# Mutating a minibinder against a Gemmata DUF4274 domain-containing protein

Target sequence: MDAARLHEWVATYNWDDGLAPVWAIAEWPRTEFATALLIYWRLGGPWLEGDAAPGNAHAVRLQAVVRERLLVGFYLRGASRYDPAAEMTRVQLHQFRKAGVPEVLLLACGPEAEPGAAPDTAG

Starting binder, 69 residues: SLLDEIEEVERELPLSDNQRELIEFMKEMLRELKRQAAGGPNPAEAARTARFMRSFREILEQIRARHAQ

Modelled complex:
Amino acid sequence: MDAARLHEWVATYNWDDGLAPVWAIAEWPRTEFATALLIYWRLGGPWLEGDAAPGNAHAVRLQAVVRERLLVGFYLRGASRYDPAAEMTRVQLHQFRKAGVPEVLLLACGPEAEPGAAPDTAG
Amino acid sequence: SLLDEIEEVERELPLSDNQRELIEFMKEMLRELKRQAAGGPNPAEAARTARFMRSFREILEQIRARHAQ
Repeated sequence: MDAARLHEWVATYNWDDGLAPVWAIAEWPRTEFATALLIYWRLGGPWLEGDAAPGNAHAVRLQAVVRERLLVGFYLRGASRYDPAAEMTRVQLHQFRKAGVPEVLLLACGPEAEPGAAPDTAG
Repeated sequence: SLLDEIEEVERELPLSDNQRELIEFMKEMLRELKRQAAGGPNPAEAARTARFMRSFREILEQIRARHAQ
């Protein structure tokens, strides 16, 4: 299975089925950055961080691993695309920036990402 | 072997397309882990391999549990 198919698999996976496959994918060194960023946001993005609810403990542990690897550049930047803007409003984006969420977690990645062309989020 | 366990699940259970693709992914990862092991003993690689083997068995357990409902 190539990276593009793996990305699509993650995008369509029903996460109520369990996190075991997501762990394996998140730890796989050929998983692309866009796929890991999708995982981060599907685990709840910045809203999950620090959630102490007992039912979320597994998701919080997995997200912490994925977040660290995104920040240190573990994952390859390939042809897969993902834009976190689909997960939030513009007000929420502003709130995340104010709270200190790293930009690399908030910005679109992959081909046709437009960091300089995004007029309302350019800061 | 773990590959035998994976193939047993393929034979015994009516897998969805999503589950079949996950099986393909696990087989591909197993082939890569075997290639890495051919380079000789390495404790860090052994620990990484053990984590993947556990994850794969948990995935198989998840699939079996779905079908036991």

The site on this DUF4274 protein is largely helical. Target Trp9, Ala20, Pro21, Ala24 and Trp28 offer nonpolar surface, while Arg5, Asp17, Glu27 and Arg30 supply charges. The binder meets them with helices 2 and 3.

Every structure here is predicted, and every outcome is deduced from those models without any measurement. Each round tests a mutation on the parent, meaning the best design so far.

## Round 1: p.Met29Arg

The predicted effect of p.Met29Arg is strongly negative. In the parent, this helix 2 methionine rests against target Ala24 and Trp28. The mutant cannot be placed reliably, plausibly because a charge is costly to bury on that nonpolar patch. Methionine stays.

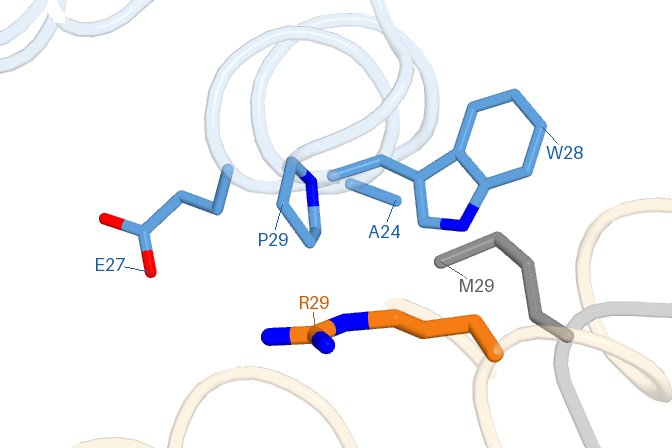
Binder p.Met29Arg, with the old side chain in gray, the new one in orange, and target residues including Ala24 and Trp28 in blue. Each close-up shows one of several predicted models, with close polar atoms joined by dashes; the text counts only contacts that most of the models share.

## Round 2: p.Phe25Tyr

For p.Phe25Tyr, the predicted effect is negative. Binder Phe25, on helix 2, nestles among target Met1, Leu6, Ile25 and Trp28. Tyrosine keeps the others but loses Trp28, suggesting that its hydroxyl shifts the ring in these greasy surroundings. The parent stands.

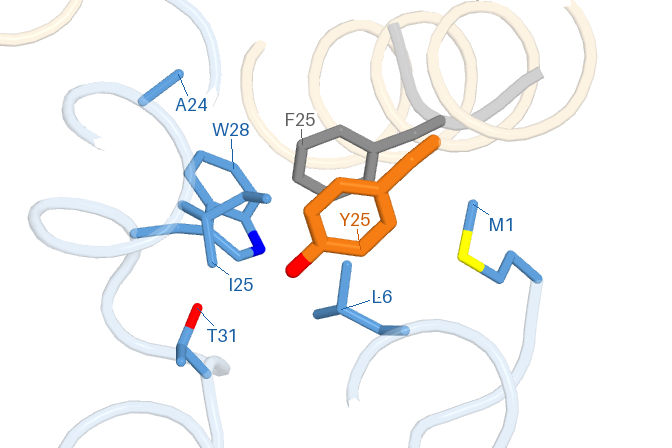
Binder p.Phe25Tyr with target Met1, Leu6, Ile25 and Trp28.

## Round 3: p.Glu32Arg

Reversing a helix 2 charge with p.Glu32Arg has a large negative predicted effect. The glutamate lies against target Trp28 and forms a salt bridge with target Arg30. Arginine probably repels that partner, though there is no dependable model of the complex to inspect. Glutamate is retained.

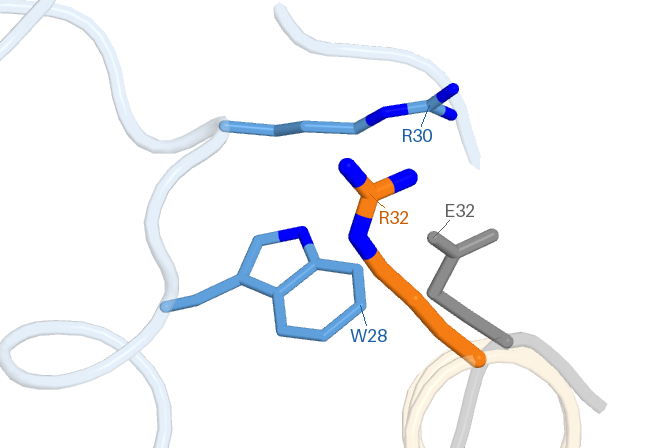
Binder p.Glu32Arg beside target Trp28 and Arg30.

## Round 4: p.Glu21Tyr

With p.Glu21Tyr, the predicted effect is negative. Binder Glu21, on helix 2, touches target Met1 and Trp9 and pairs with Arg5. Tyrosine trades the salt bridge for extra packing and a hydrogen bond to the target Leu6 backbone. Meanwhile, binder Gln62 loses its hydrogen bonds to target Tyr13 and Asp17, so the local gain may cost a better fit elsewhere. The mutation is dropped.

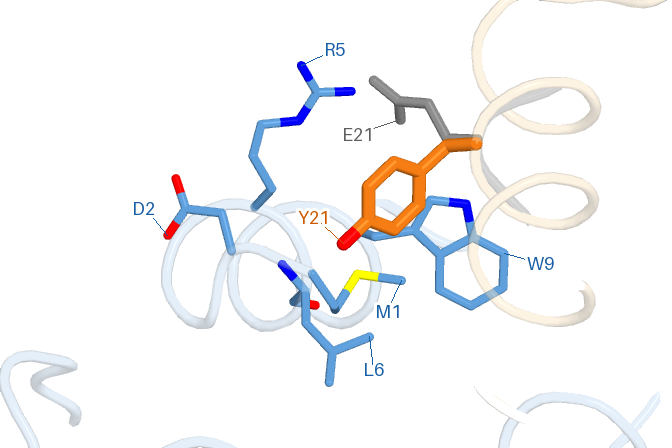
Binder p.Glu21Tyr with target Met1, Arg5, Leu6 and Trp9.

## Round 5: p.Phe25Arg

The mutation p.Phe25Arg comes out strongly negative in the prediction. It replaces the ring lying against target Met1, Leu6, Ile25 and Trp28 with a flexible, charged chain, and no reliable arrangement emerges. Together with the tyrosine result, this suggests that polar groups are unwelcome here. Phenylalanine remains.

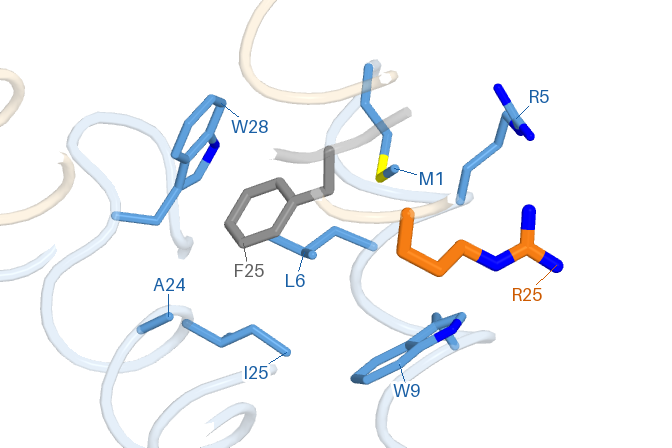
Binder p.Phe25Arg amid target Met1, Leu6, Trp9, Ile25 and Trp28.

## Round 6: p.Arg66Lys

The predicted effect of p.Arg66Lys is positive. On helix 3, arginine forms a salt bridge with target Asp17. Lysine preserves it and also packs against the aspartate, perhaps because its shorter chain fits the gap better. This design becomes the parent.

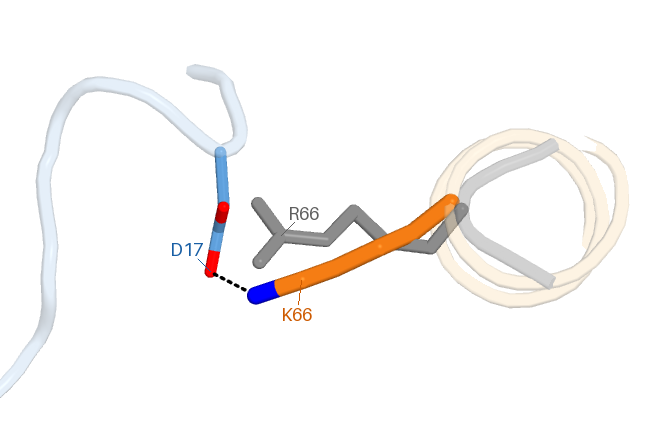
Binder p.Arg66Lys next to target Asp17.

## Round 7: p.Glu21Val

A negative predicted effect follows p.Glu21Val. In the current parent, Glu21 touches only target Trp9, and valine adds target Met1. As with tyrosine, however, binder Gln62 gives up its hydrogen bonds to target Tyr13 and Asp17. That shared loss may explain both results, and glutamate stays.

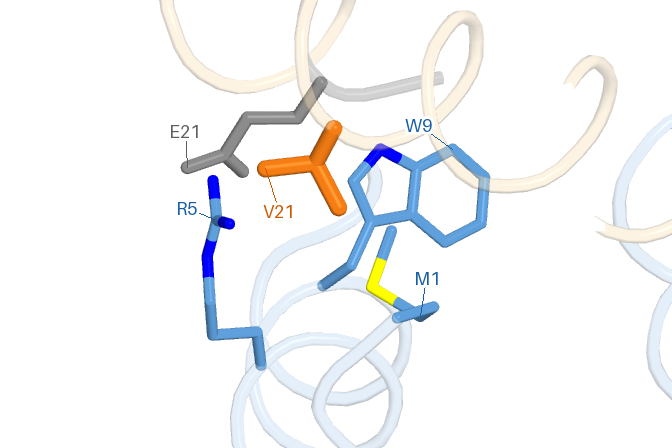
Binder p.Glu21Val with target Met1, Arg5 and Trp9.

## Round 8: p.Met29Phe

For p.Met29Phe, the predicted effect is large and negative. Either side chain reaches target Trp28. Despite some gains along helix 2, binder Phe52 loses target Ala24 and Trp28, and binder Gln62 loses its bond to target Tyr13. The rigid ring may crowd helix 3 where methionine can bend. The parent is unchanged.

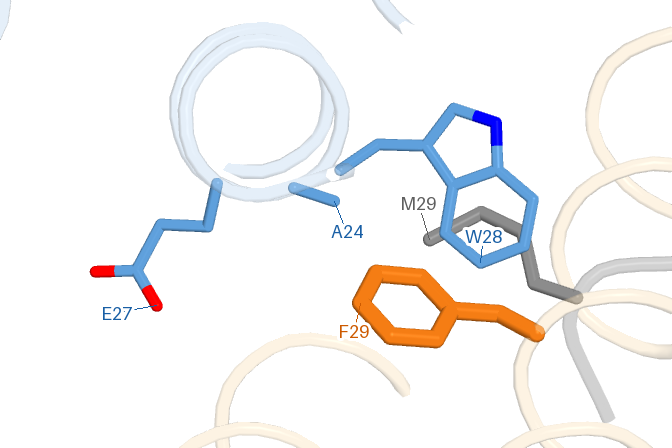
Binder p.Met29Phe near target Ala24, Glu27 and Trp28.

## Round 9: p.Lys66Ser

Shortening the side chain with p.Lys66Ser has a negative predicted effect. Lysine's packing and salt bridge with target Asp17 disappear, and serine finds no lasting partner. The position seems to need both reach and positive charge, so lysine is kept.

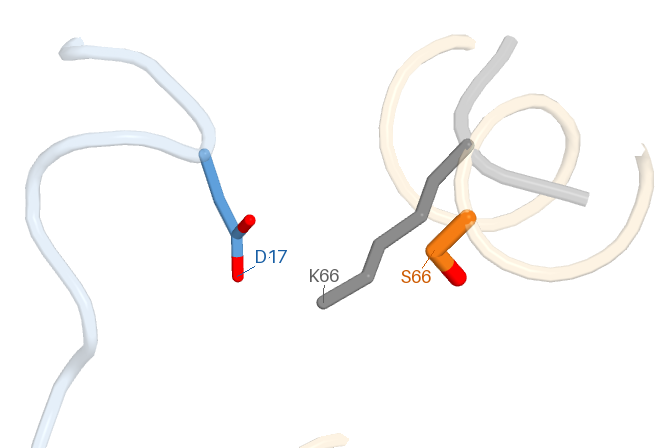
Binder p.Lys66Ser beside target Asp17.

## Round 10: p.Gln62His

The predicted effect of p.Gln62His is strongly negative. From helix 3, glutamine hydrogen bonds to target Tyr13 and the backbone of Asp17 and Ala20, while touching Asp17, Gly18 and Pro21. Histidine retains only the packing against Asp17, and binder Asn18 stops packing against target Trp9. A stiff ring probably cannot reproduce the amide's bonding geometry. Glutamine stays.

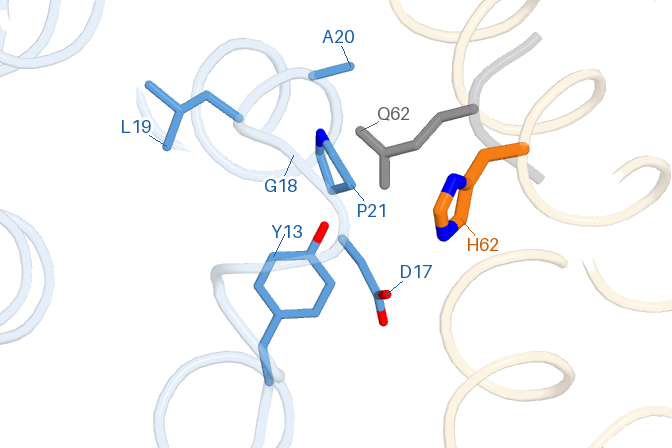
Binder p.Gln62His with target Tyr13 and Asp17 through Pro21.

## Round 11: p.Gln19Glu

With p.Gln19Glu, the predicted effect is essentially neutral. Neither residue at this helix 2 position makes a persistent contact with the target, which fits the outcome. The mutation is not carried forward.

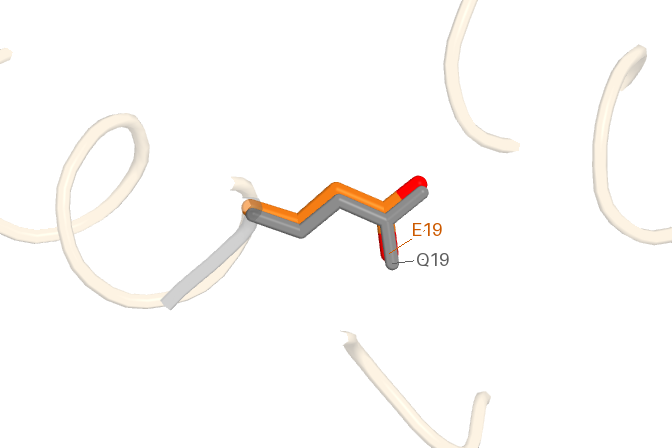
Binder p.Gln19Glu, with no target residue near enough to show.

## Round 12: p.Asn18Met

A positive predicted effect follows p.Asn18Met. On helix 2, asparagine leans on target Trp9 and makes a backbone hydrogen bond to it. Methionine keeps both interactions and extends to target Tyr13, while binder Glu28 picks up target Met1. The longer nonpolar chain probably covers the aromatic surface better. It joins Lys66 in the parent.

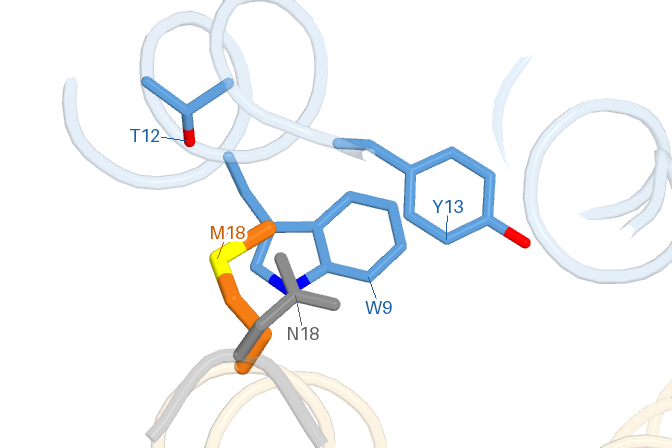
Binder p.Asn18Met with target Trp9, Thr12 and Tyr13.

## Round 13: p.Ser55Arg

For p.Ser55Arg, the predicted effect is positive. Serine, on helix 3, only grazes target Ala24 and Glu27. Arginine lies against target Trp23 and forms a salt bridge with Glu27, apparently using surface that serine is too short to engage. The mutation enters the parent.

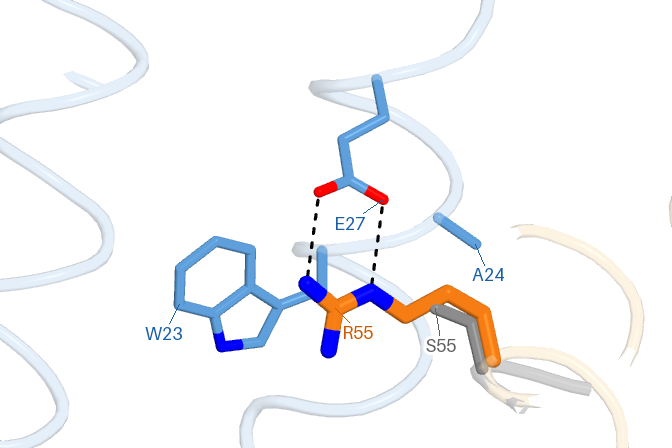
Binder p.Ser55Arg near target Trp23, Ala24 and Glu27.

## Round 14: p.Ile59Ala

The mutation p.Ile59Ala has a negative predicted effect. This helix 3 isoleucine covers target Ala20 and Pro21, whereas alanine reaches only Pro21. Binder Arg51, Arg55 and Phe56 gain contacts, but these seem not to make up for the missing bulk. Isoleucine is retained.

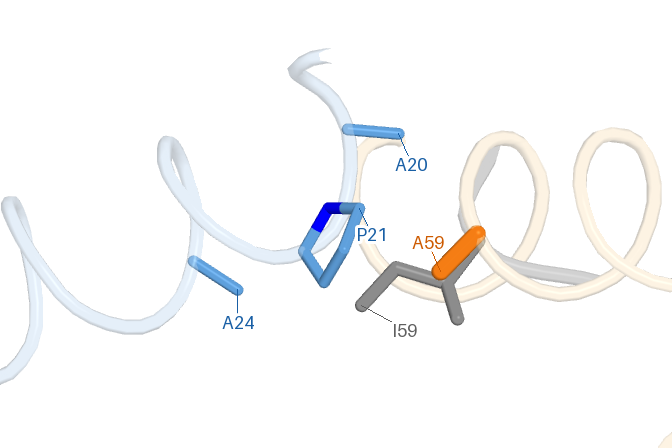
Binder p.Ile59Ala with target Ala20, Pro21 and Ala24.

## Round 15: p.Glu28Leu

The predicted effect of p.Glu28Leu is about neutral. Both residues touch target Met1 from helix 2. Binder Glu24 gains a salt bridge with target Arg5, and binder Met29 reaches target Met1, but the contacts do not explain why this brings no benefit. The parent stands.

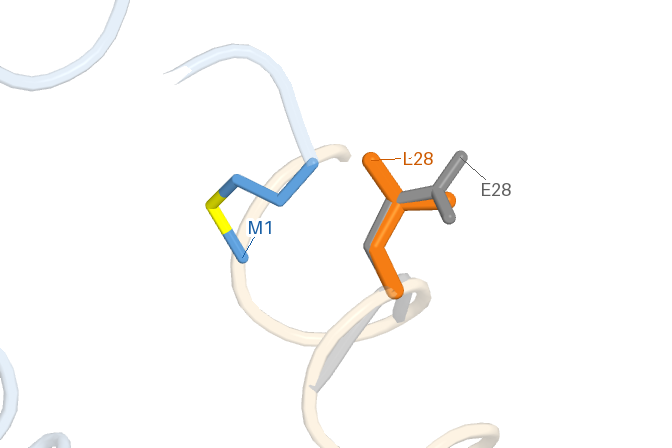
Binder p.Glu28Leu beside target Met1.

## Round 16: p.Glu32Gln

Removing a charge with p.Glu32Gln has a negligible predicted effect. Glutamine still rests on target Trp28 but lacks the salt bridge to target Arg30. That bridge therefore looks dispensable, and the arginine result in round 3 more likely reflects repulsion or bulk. The parent keeps glutamate.

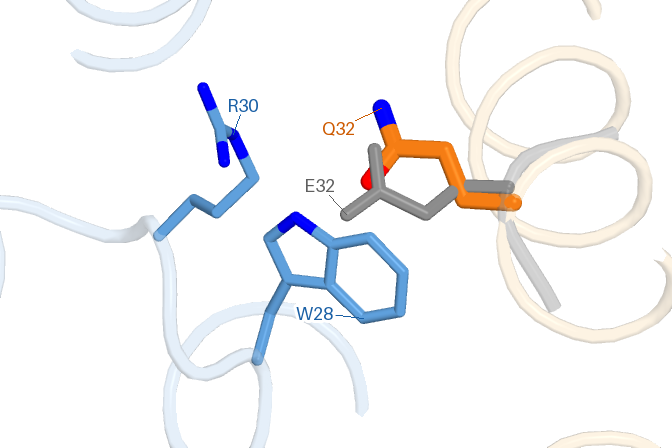
Binder p.Glu32Gln with target Trp28 and Arg30.

## Round 17: p.Ile59Leu

With p.Ile59Leu, the predicted effect is strongly negative. Like alanine, leucine keeps target Pro21 and loses Ala20. Although some contacts appear elsewhere, binder Phe52 also parts from target Glu27 and Trp28, and binder Phe25 from target Trp9. Leucine matches isoleucine in size, so its different branching may be shifting the interface. Isoleucine stays.

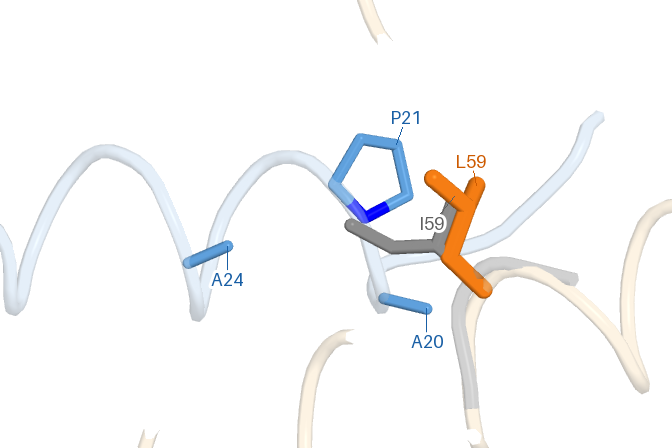
Binder p.Ile59Leu near target Ala20, Pro21 and Ala24.

## The resulting design

The best design is p.Asn18Met + p.Ser55Arg + p.Arg66Lys, and its predicted effect relative to the start is strongly positive. Its interface is modelled with confidence.

Final sequence: SLLDEIEEVERELPLSDMQRELIEFMKEMLRELKRQAAGGPNPAEAARTARFMRRFREILEQIRAKHAQ

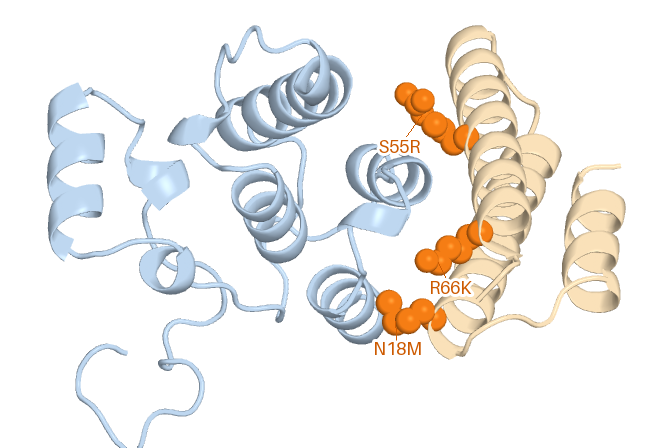
The whole final complex, with the target in pale blue, the binder in pale orange and the mutated side chains as orange spheres.

## What this target wants from a binder

On binder helix 2, the predictions favor nonpolar side chains of the appropriate shape: Met18 across target Trp9 and Tyr13, Phe25 against target Met1 and Leu6, and flexible Met29 on target Trp28.

On helix 3, they favor beta-branched Ile59 over target Ala20 and Pro21, and the Gln62 amide bonding to target Tyr13 and nearby backbone. Long, positively charged side chains suit binder positions 55 and 66, opposite target Glu27 and Asp17 respectively. Binder Phe52 is never mutated, but its contact with target Trp28 looks worth preserving.

The predictions tolerate glutamate at binder position 19, leucine at 28 and glutamine at 32. They disfavor arginine at 25, 29 or 32, tyrosine at 25, and shortening to alanine at 59 or serine at 66. They also warn against phenylalanine at 29, leucine at 59, histidine at 62, and tyrosine or valine in place of Glu21, all of which cost contacts elsewhere in the modelled interface.